# Reading an antibody interface with flagellar protein FliT

The surface this antibody Fv covers is mostly helical, with a short stretch of loop, and mixes hydrocarbon side chains with acidic and basic ones. It belongs to the flagellar protein FliT from Candidatus Accumulibacter.

Target sequence: MSSLLPDLEKLLAISEAMLSAAGVADWEALASHEAERRAVAEQLPDLLNSGLSATAQERARILIEACLRCDARIHPLVLARQNELRVVLREARPGA

Starting antibody: VH: QITLKESGPTLVKPTQTLTLTCTVSGFYLSFHGIHWIRQPPGKALEWLGVIRSEISKEYNAAFMSRLTITKDNSKNQVVLTMNNMDPVDTATYYCARKEGKRKGLKYWGQGTLVTVSS VL: DIQMTQSPSSLSASVGDRVTITCKASQDISNYLAWYQQKPGKAPKLLIYDADNLETGVPDRFSGSGYGTDFTFTISSLQPEDIATYFCQQGYSYPWTFGQGTKLEIK

Backbone model:
């Protein structure tokens, strides 16, 4: 088991960059950061019982919860953008 | 232990909108894409789409005009919405997840049968 | 879309027989081919990924081979619990597509 905590710290840093991009409506940067986050996440083991110490398990939980809090803040910003795009596409396609 | 479970109505009338929820546990949804697949009775599986994030989705073009997939990582949920249901849409609906970079679906929900009938 | 054509559509064999199912892709899919087992009322179970890699926990009587457009799935010695429908799936491009299935029965 190599590098679980450093990879989780990297996922959090990327999640924070995603939130910053969404906050300033930089959707291209958001998409780029999301792709980077997926690439890092695909390298993580799925095994929750990976033999980590109690301290390391607690740190991992803290890091994951922080990522989830970023996602919870990003989600409404993305939904608002998607609603804006639906309105624009509806107006560009007369006769709907 | 990794699980996915589909929930929603089992009977829908023609023209109505279907909403299905995939609830996951044993992994962090924010790190994974969720696929939707359906299987009409006695027929082949049909891939409907995948969501990785709200800005990273793919839809099967055959369903694209009436299909929406959304993801809420904090609730561990993915939602499928399909408008204008027709009796030909009667099928068992599955959510599924792949393993790492592999191009096969290792983890499947048990499926939910949706019948579209008057 | 990439069409996946399986043959045969159904097959009847005895316990202990070698069973072979083939899958042909309408275009080159490299090795991005998976095989599934599905029993009535159950979700598909992934058996083989990337054409020839056995998934964890799958008995070694199952195997796969092929590259490009022509793929083969083999059960070296059929067991009673292998009664199921078997599907191939390409993961080369979206939409992912599945073969129509091969229903396997015991004589």
């Amino acid at each position: 088991m190599s590098s679980l905590l450093p990879d989780l710290e990297k996922l959090l840093a990327i999640s924070e960059a995603m939130l910053s991009a969404a906050g300033v409506a930089d959707w291209e940067a958001l998409a780029s950061h999301e792709a980077e986050r997926r690439a890092v996440a695909e390298q993580l083991p799925d095994l929750l019982n990976s033999g980590l110490s109690a301290t390391a398990q607690e740190r991992a939980r803290i890091l994951i919860e922080a990522c989830l809090r970023c996602d919870a803040r990003i989600h409404p910003l993305v939904l608002a953008r998607q609603n804006e795009l639906r309105v624009v596409l509806r107006e560009a396609r007369p006769g709907a | 232990q990794i699980t996915l479970k589909e929930s929603g109505p089992t009977l829908v009338k023609p023209t109505q909108t279907l909403t299905l929820t995939c609830t996951v546990s044993g992994f962090y949804l924010s790190f994974h894409g969720i696929h939707w697949i359906r299987q009409p009775p006695g027929k082949a599986l049909e891939w409907l789409g995948v969501i990785r994030s709200e800005i990273s989705k793919e839809y099967n073009a055959a369903f694209m005009s009436r299909l929406t997939i959304t993801k809420d990582n904090s609730k561990n949920q993915v939602v499928l919405t399909m408008n204008n249901m027709d009796p030909v849409d009667t099928a068992t609906y599955y959510c599924a997840r792949k393993e790492g970079k592999r191009k096969g679906l290792k983890y499947w929900g048990q499926g939910t049968l949706v019948t579209v009938s008057s | 879309d990439i069409q996946m054509t399986q043959s045969p559509s159904s097959l009847s064999a005895s316990v202990g027989d070698r069973v072979t199912i083939t899958c042909k892709a309408s275009q080159d899919i490299s090795n991005y081919l998976a095989w599934y087992q599905q029993k009535p009322g159950k979700a598909p179970k992934l058996l083989i990924y990337d054409a020839d890699n056995l998934e964890t926990g799958v008995p070694d009587r199952f195997s796969g081979s092929g590259y490009g457009t022509d793929f083969t799935f083999t059960i070296s010695s059929l067991q009673p619990e292998d009664i199921a429908t078997y599907f191939c799936q390409q993961g080369y491009s979206y939409p992912w597509t599945f073969g129509q299935g091969t229903k396997l029965e015991i004589k």

The structures here are predictions, and every binding outcome is inferred from them without any measurement.

HC and LC denote the antibody's heavy and light chains, each numbered sequentially, and residues without a prefix belong to FliT. Each mutant is made from the best design so far, the parent, and compared with it. Only a mutant that ranks better passes its substitutions on.

## HC G26N and F31H

What happens when the CDR-H1 loop takes both HC G26N and HC F31H? The mutant ranks far worse. In the parent, HC G26 grazes D46 and L48, while HC F31 rests against L11, A41 and L44. Polar histidine plausibly suits that nonpolar patch poorly, but the mutant cannot be placed reliably, and either substitution could be responsible.

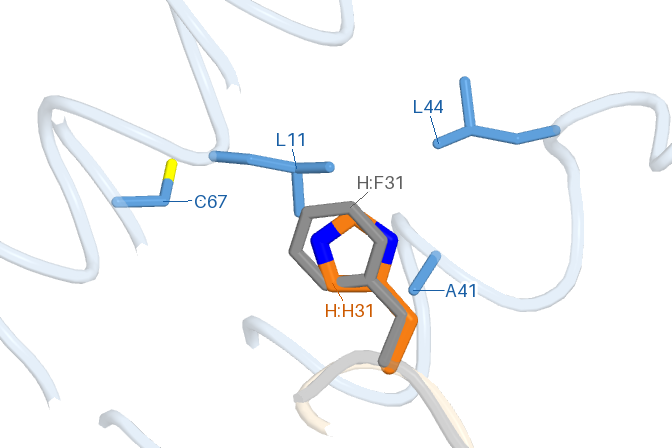
HC F31H, overlaid on the parent's pose near L11, A41, L44 and C67, with the old side chain gray, the new one orange and target residues blue. Each close-up shows one of several predicted models, with close polar atoms joined by dashes; the text counts only contacts that most of the models share.

## HC G26I and S53V

How does HC G26I fare together with HC S53V? The ranking hardly moves. HC I26 reaches L47, whereas HC V53 gives up serine's contact with E34. The pose shifts, and hydrogen bonds from HC E54 to Q82 and from HC N73 to D71 disappear. Gains and losses may cancel.

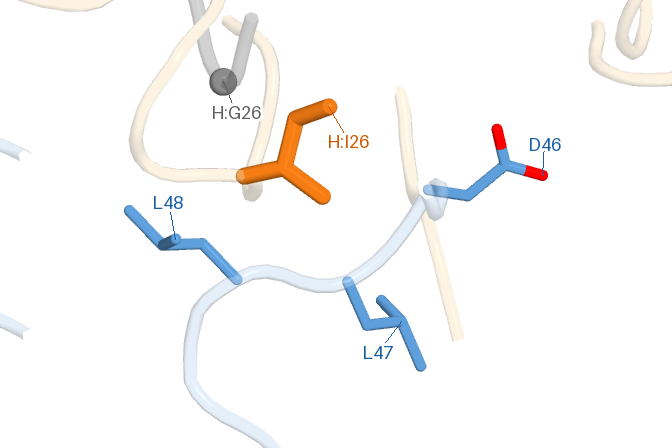
HC G26I beside D46, L47 and L48.

## HC E54L and S56Y

What do HC E54L and HC S56Y do in CDR-H2? They weaken the modelled interaction. The parent's HC E54 lies against H75 and V78 and makes a backbone hydrogen bond with Q82, while HC S56 hydrogen-bonds to R38. Without a trustworthy pose for the mutant, we cannot say what replaces these contacts.

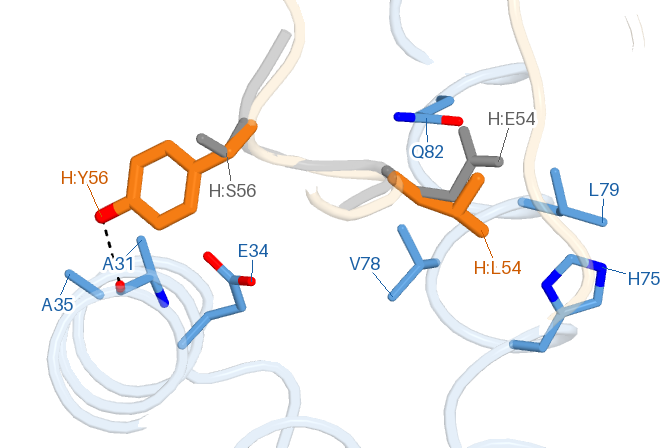
HC E54L and HC S56Y, with E34, H75, V78 and Q82.

## HC R52Y

Does exchanging arginine for tyrosine, HC R52Y, make a difference? This mutant ranks far better and becomes the parent. HC R52 presses against R38, bringing positive charges together. Tyrosine keeps the contact without the charge, so relief of repulsion is a likely explanation. Elsewhere, HC S30 gains a hydrogen bond to D71, HC K101 meets E42, and HC Y107 meets D46.

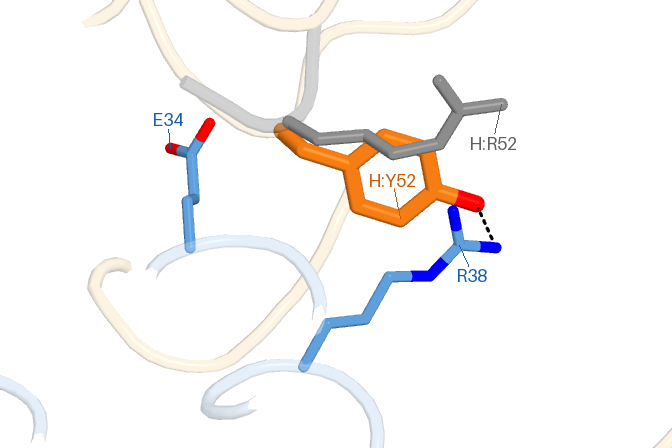
HC R52Y next to E34 and R38.

## HC K101I

And exchanging lysine for isoleucine in CDR-H3, HC K101I? The modelled interaction gets much weaker. Lysine lies along E42, but isoleucine only brushes E42 and Q43. HC S30 also loses its backbone hydrogen bond with R37, and HC Y107 leaves D46. A long, positive side chain probably suits this acidic area better than a branched hydrocarbon.

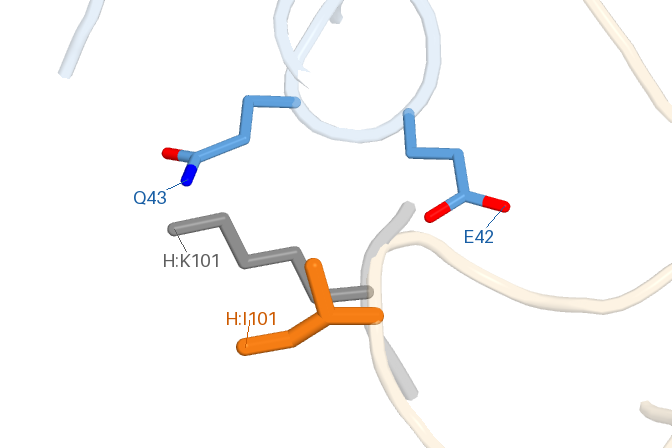
HC K101I near E42 and Q43.

## HC E54D and S56G

What follows from trimming side chains with HC E54D and HC S56G? The mutant ranks about level with the parent. Aspartate keeps the backbone bond with Q82, contacts V78 and hydrogen-bonds to H75, while HC position 56 stays marginal. The backbone bond between HC S30 and R37 is lost, perhaps offsetting the gain.

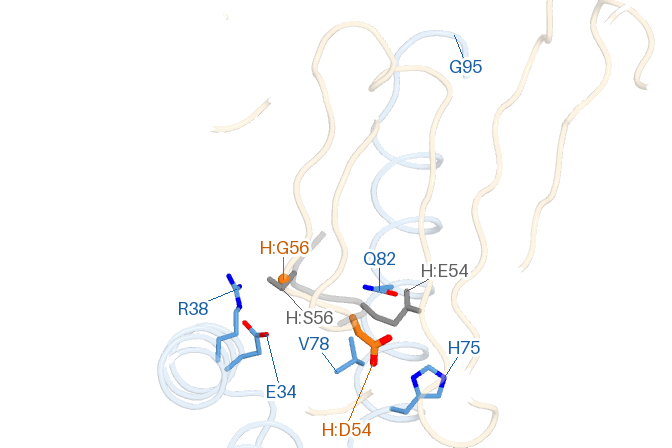
HC E54D and HC S56G among E34, R38, H75, V78 and Q82.

## HC I55L and Y59W

Where would you rank HC I55L combined with HC Y59W? It comes out roughly even. Leucine retains isoleucine's contacts with L30 and V78, though not A31, suggesting that this nonpolar spot tolerates some change of shape. Neither aromatic residue at HC position 59 engages FliT consistently.

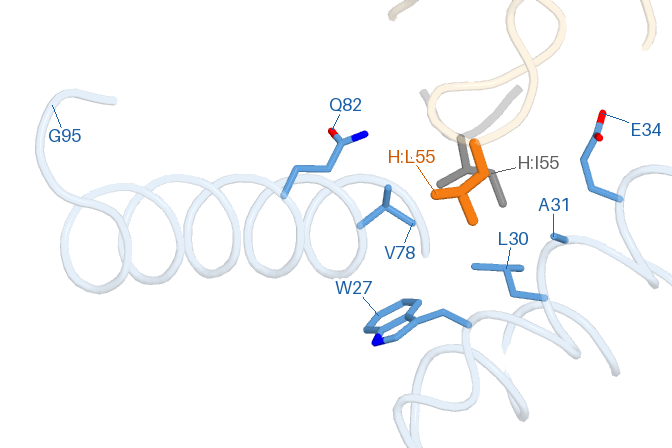
HC I55L with L30, A31 and V78.

## HC Y28R and Y59R

What if tyrosines become arginines, through HC Y28R and HC Y59R? The result ranks worse. HC Y28 sits against L48, I64 and L68, whereas arginine makes only glancing contacts. The pose moves, and HC S30 loses its bonds to R37 and D71. Since HC position 59 still has no lasting contact, the lost ring at HC position 28 is the likelier cause.

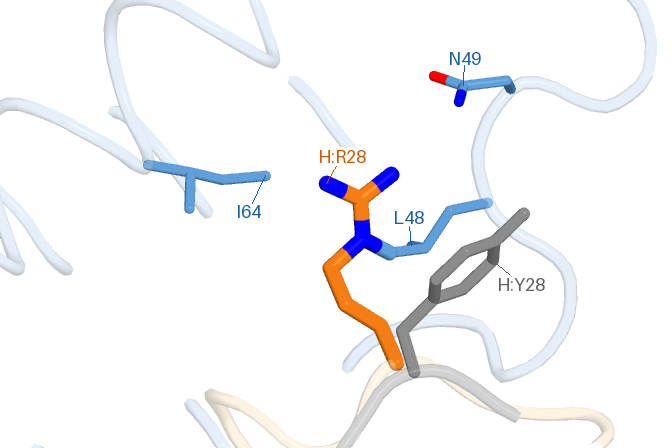
HC Y28R near L48, N49 and I64, with the parent overlaid on the mutant's pose.

## HC E99Q and G104S

How does CDR-H3 respond to HC E99Q with HC G104S? The modelled interaction gets stronger, and both substitutions enter the parent. HC E99 holds a negative charge close to D46. Glutamine has similar reach, but its neutral amide hydrogen-bonds to that aspartate. This probably explains the gain, although HC G104S, away from the contact surface, could contribute through loop shape.

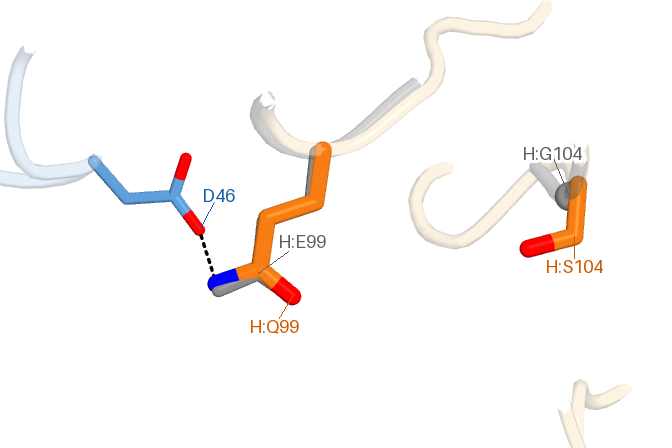
HC E99Q and HC G104S, shown with D46.

## HC F31W and Y107R

What would you expect from HC F31W plus HC Y107R? The pair ranks worse. Tryptophan keeps phenylalanine's neighbours and adds L8, R37 and L44, while arginine replaces tyrosine's hydrogen bond and packing at D46 with a salt bridge. However, HC N73 loses its bond to D71, and HC Q99 no longer nestles against D46. Attractive local contacts may come at their neighbours' expense.

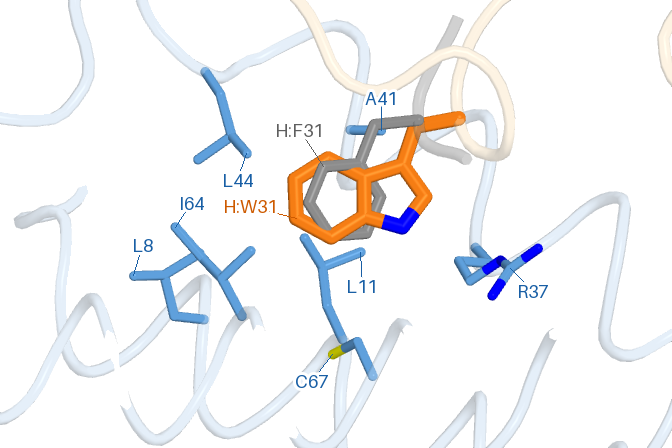
HC F31W surrounded by L8, L11, R37, A41, L44, I64 and C67.

## HC Y28M and Y52Q

What comes of swapping rings for flexible chains, with HC Y28M and HC Y52Q? The modelled interaction weakens. Methionine keeps I64 but lets go of L48 and L68. Glutamine stays against R38 and even adds a hydrogen bond. The contacts therefore point toward HC Y28M, though the pairing leaves that unproven.

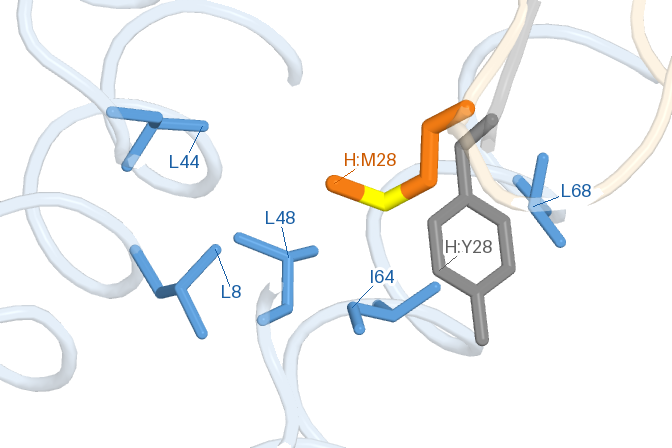
HC Y28M with L48, I64 and L68.

## HC S30A and E54V

Which way do the nonpolar substitutions HC S30A and HC E54V move the design? It ranks worse. Alanine lacks serine's hydroxyl for bonding to D71, and the backbone bond with R37 also goes as the pose shifts. Valine contacts H75 and V78 but loses the backbone bond with Q82. The new packing apparently does not repay these losses.

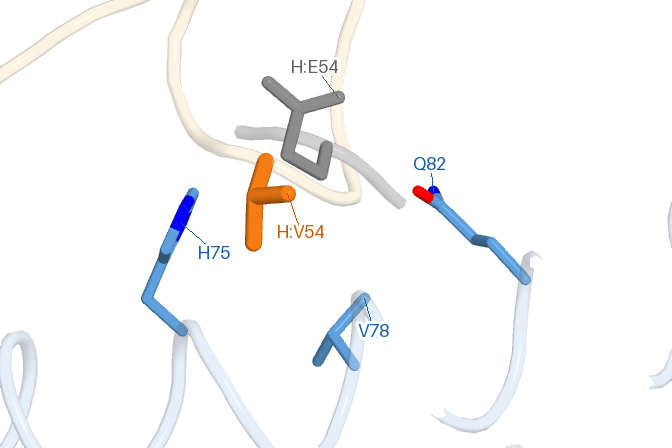
HC E54V beside H75, V78 and Q82.

## HC Y52E

What does a negative charge, HC Y52E, bring? The modelled interaction is essentially unchanged, and the parent keeps tyrosine. Glutamate leans on R38 as tyrosine does. That such different residues rank alike suggests the earlier gain here comes mainly from removing arginine, with no special need for a ring.

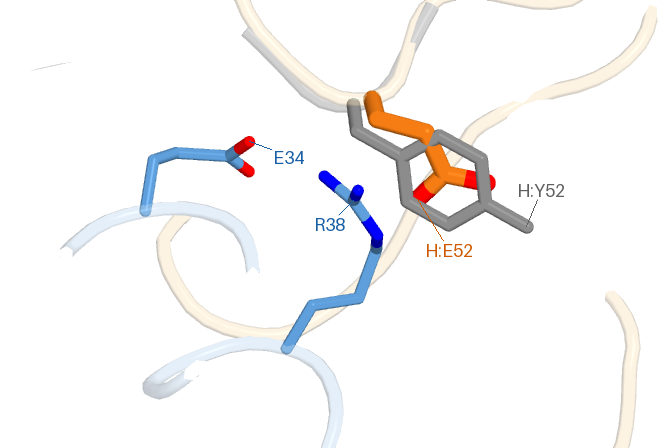
HC Y52E alongside E34 and R38.

## HC S30I and E54D

How about HC S30I paired with HC E54D? This mutant ranks better and takes over as parent. Isoleucine trades serine's hydrogen bonds for packing against R37, C67, L68 and D71, perhaps filling space that alanine cannot. Aspartate gives up the backbone bond with Q82, but hydrogen-bonds to H75 and contacts V78. Its earlier pairing makes little difference, which hints that isoleucine matters, but neither substitution is tested alone.

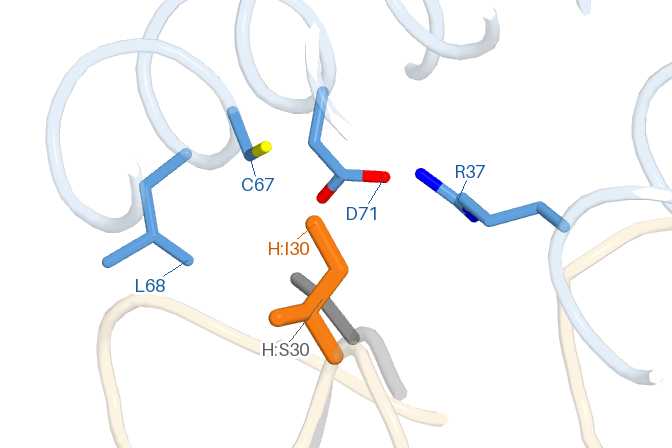
HC S30I among R37, C67, L68 and D71.

## HC F31M

How does methionine compare with phenylalanine in HC F31M? It gives a weaker modelled interaction. The ring spans L8, L11, A41, L44, I64 and C67. Methionine picks up L48 but loses L8, A41 and C67, so shape appears to matter as well as hydrophobicity.

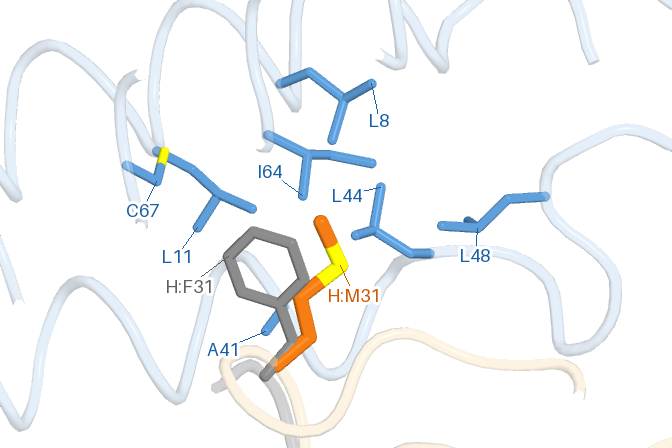
HC F31M with L8, L11, A41, L44, L48, I64 and C67.

## HC F31V

And valine at the same place, HC F31V? The mutant ranks far worse. Of phenylalanine's partners, only A41 remains. Valine is presumably too short to fill the pocket, which fits a penalty larger than methionine's.

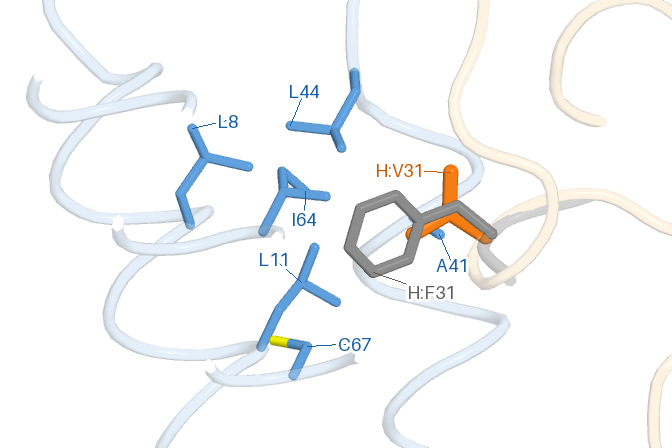
HC F31V with L8, L11, A41, L44, I64 and C67.

## HC Y52E and Q99N

What happens when HC Y52E is joined by HC Q99N? The modelled interaction becomes far weaker. Glutamate now forms a salt bridge with R38, but asparagine, shorter than glutamine, scarcely reaches D46 and loses the hydrogen bond. The pose shifts, breaking the bond from HC D54 to H75 and parting HC I55 from L30. Because HC Y52E alone changes little in an earlier parent, suspicion falls on HC Q99N or the combination.

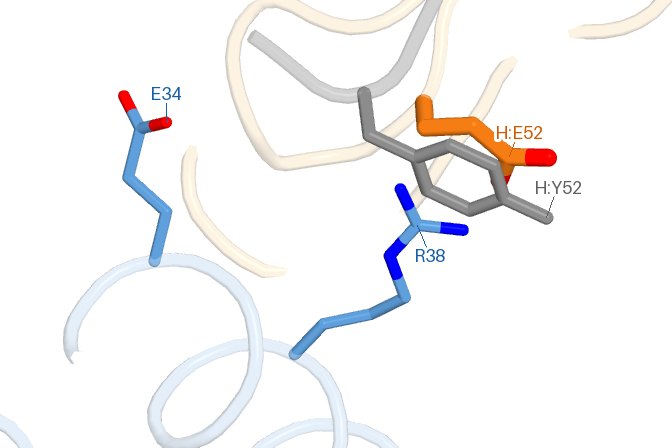
HC Y52E in the double mutant, with E34 and R38.

## What FliT wants from a binder

The best design overall carries HC S30I, R52Y, E54D, E99Q and G104S, with LC unchanged. It ranks far better than the start, and its interface is confidently predicted.

Final antibody: VH: QITLKESGPTLVKPTQTLTLTCTVSGFYLIFHGIHWIRQPPGKALEWLGVIYSDISKEYNAAFMSRLTITKDNSKNQVVLTMNNMDPVDTATYYCARKQGKRKSLKYWGQGTLVTVSS VL: DIQMTQSPSSLSASVGDRVTITCKASQDISNYLAWYQQKPGKAPKLLIYDADNLETGVPDRFSGSGYGTDFTFTISSLQPEDIATYFCQQGYSYPWTFGQGTKLEIK

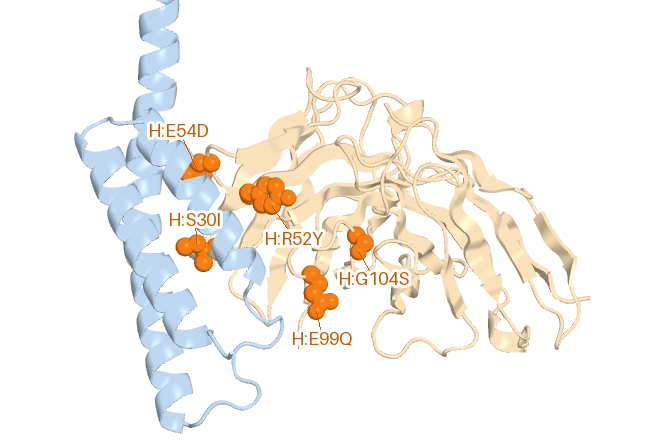
The whole final complex, with FliT pale blue, the antibody pale orange and side chains that differ from the start as orange spheres.

The predictions favor a hydrophobic centre supplied by CDR-H1. HC F31 occupies the pocket lined by L8, L11, A41, L44, I64 and C67, flanked by the ring of HC Y28 against L48 and I64, and by HC I30 against C67 and L68.

Around that centre, they favor compatible charge and sufficient reach. Acidic E42 is met by HC K98 and HC K101, and D46 by HC R97 and the neutral hydrogen-bond donors HC Q99 and HC Y107. Opposite R38, HC position 52 does comparably well with tyrosine or glutamate. HC D54 bonds to H75, while an aliphatic side chain at HC position 55 covers L30 and V78.

The predictions argue against shrinking HC F31, replacing HC K101 with isoleucine, or putting positive charge beside R38. Paired substitutions suggest, less firmly, avoiding negative charge beside D46, shortening HC Q99, removing the HC Y28 ring, or making HC F31 polar or bulkier.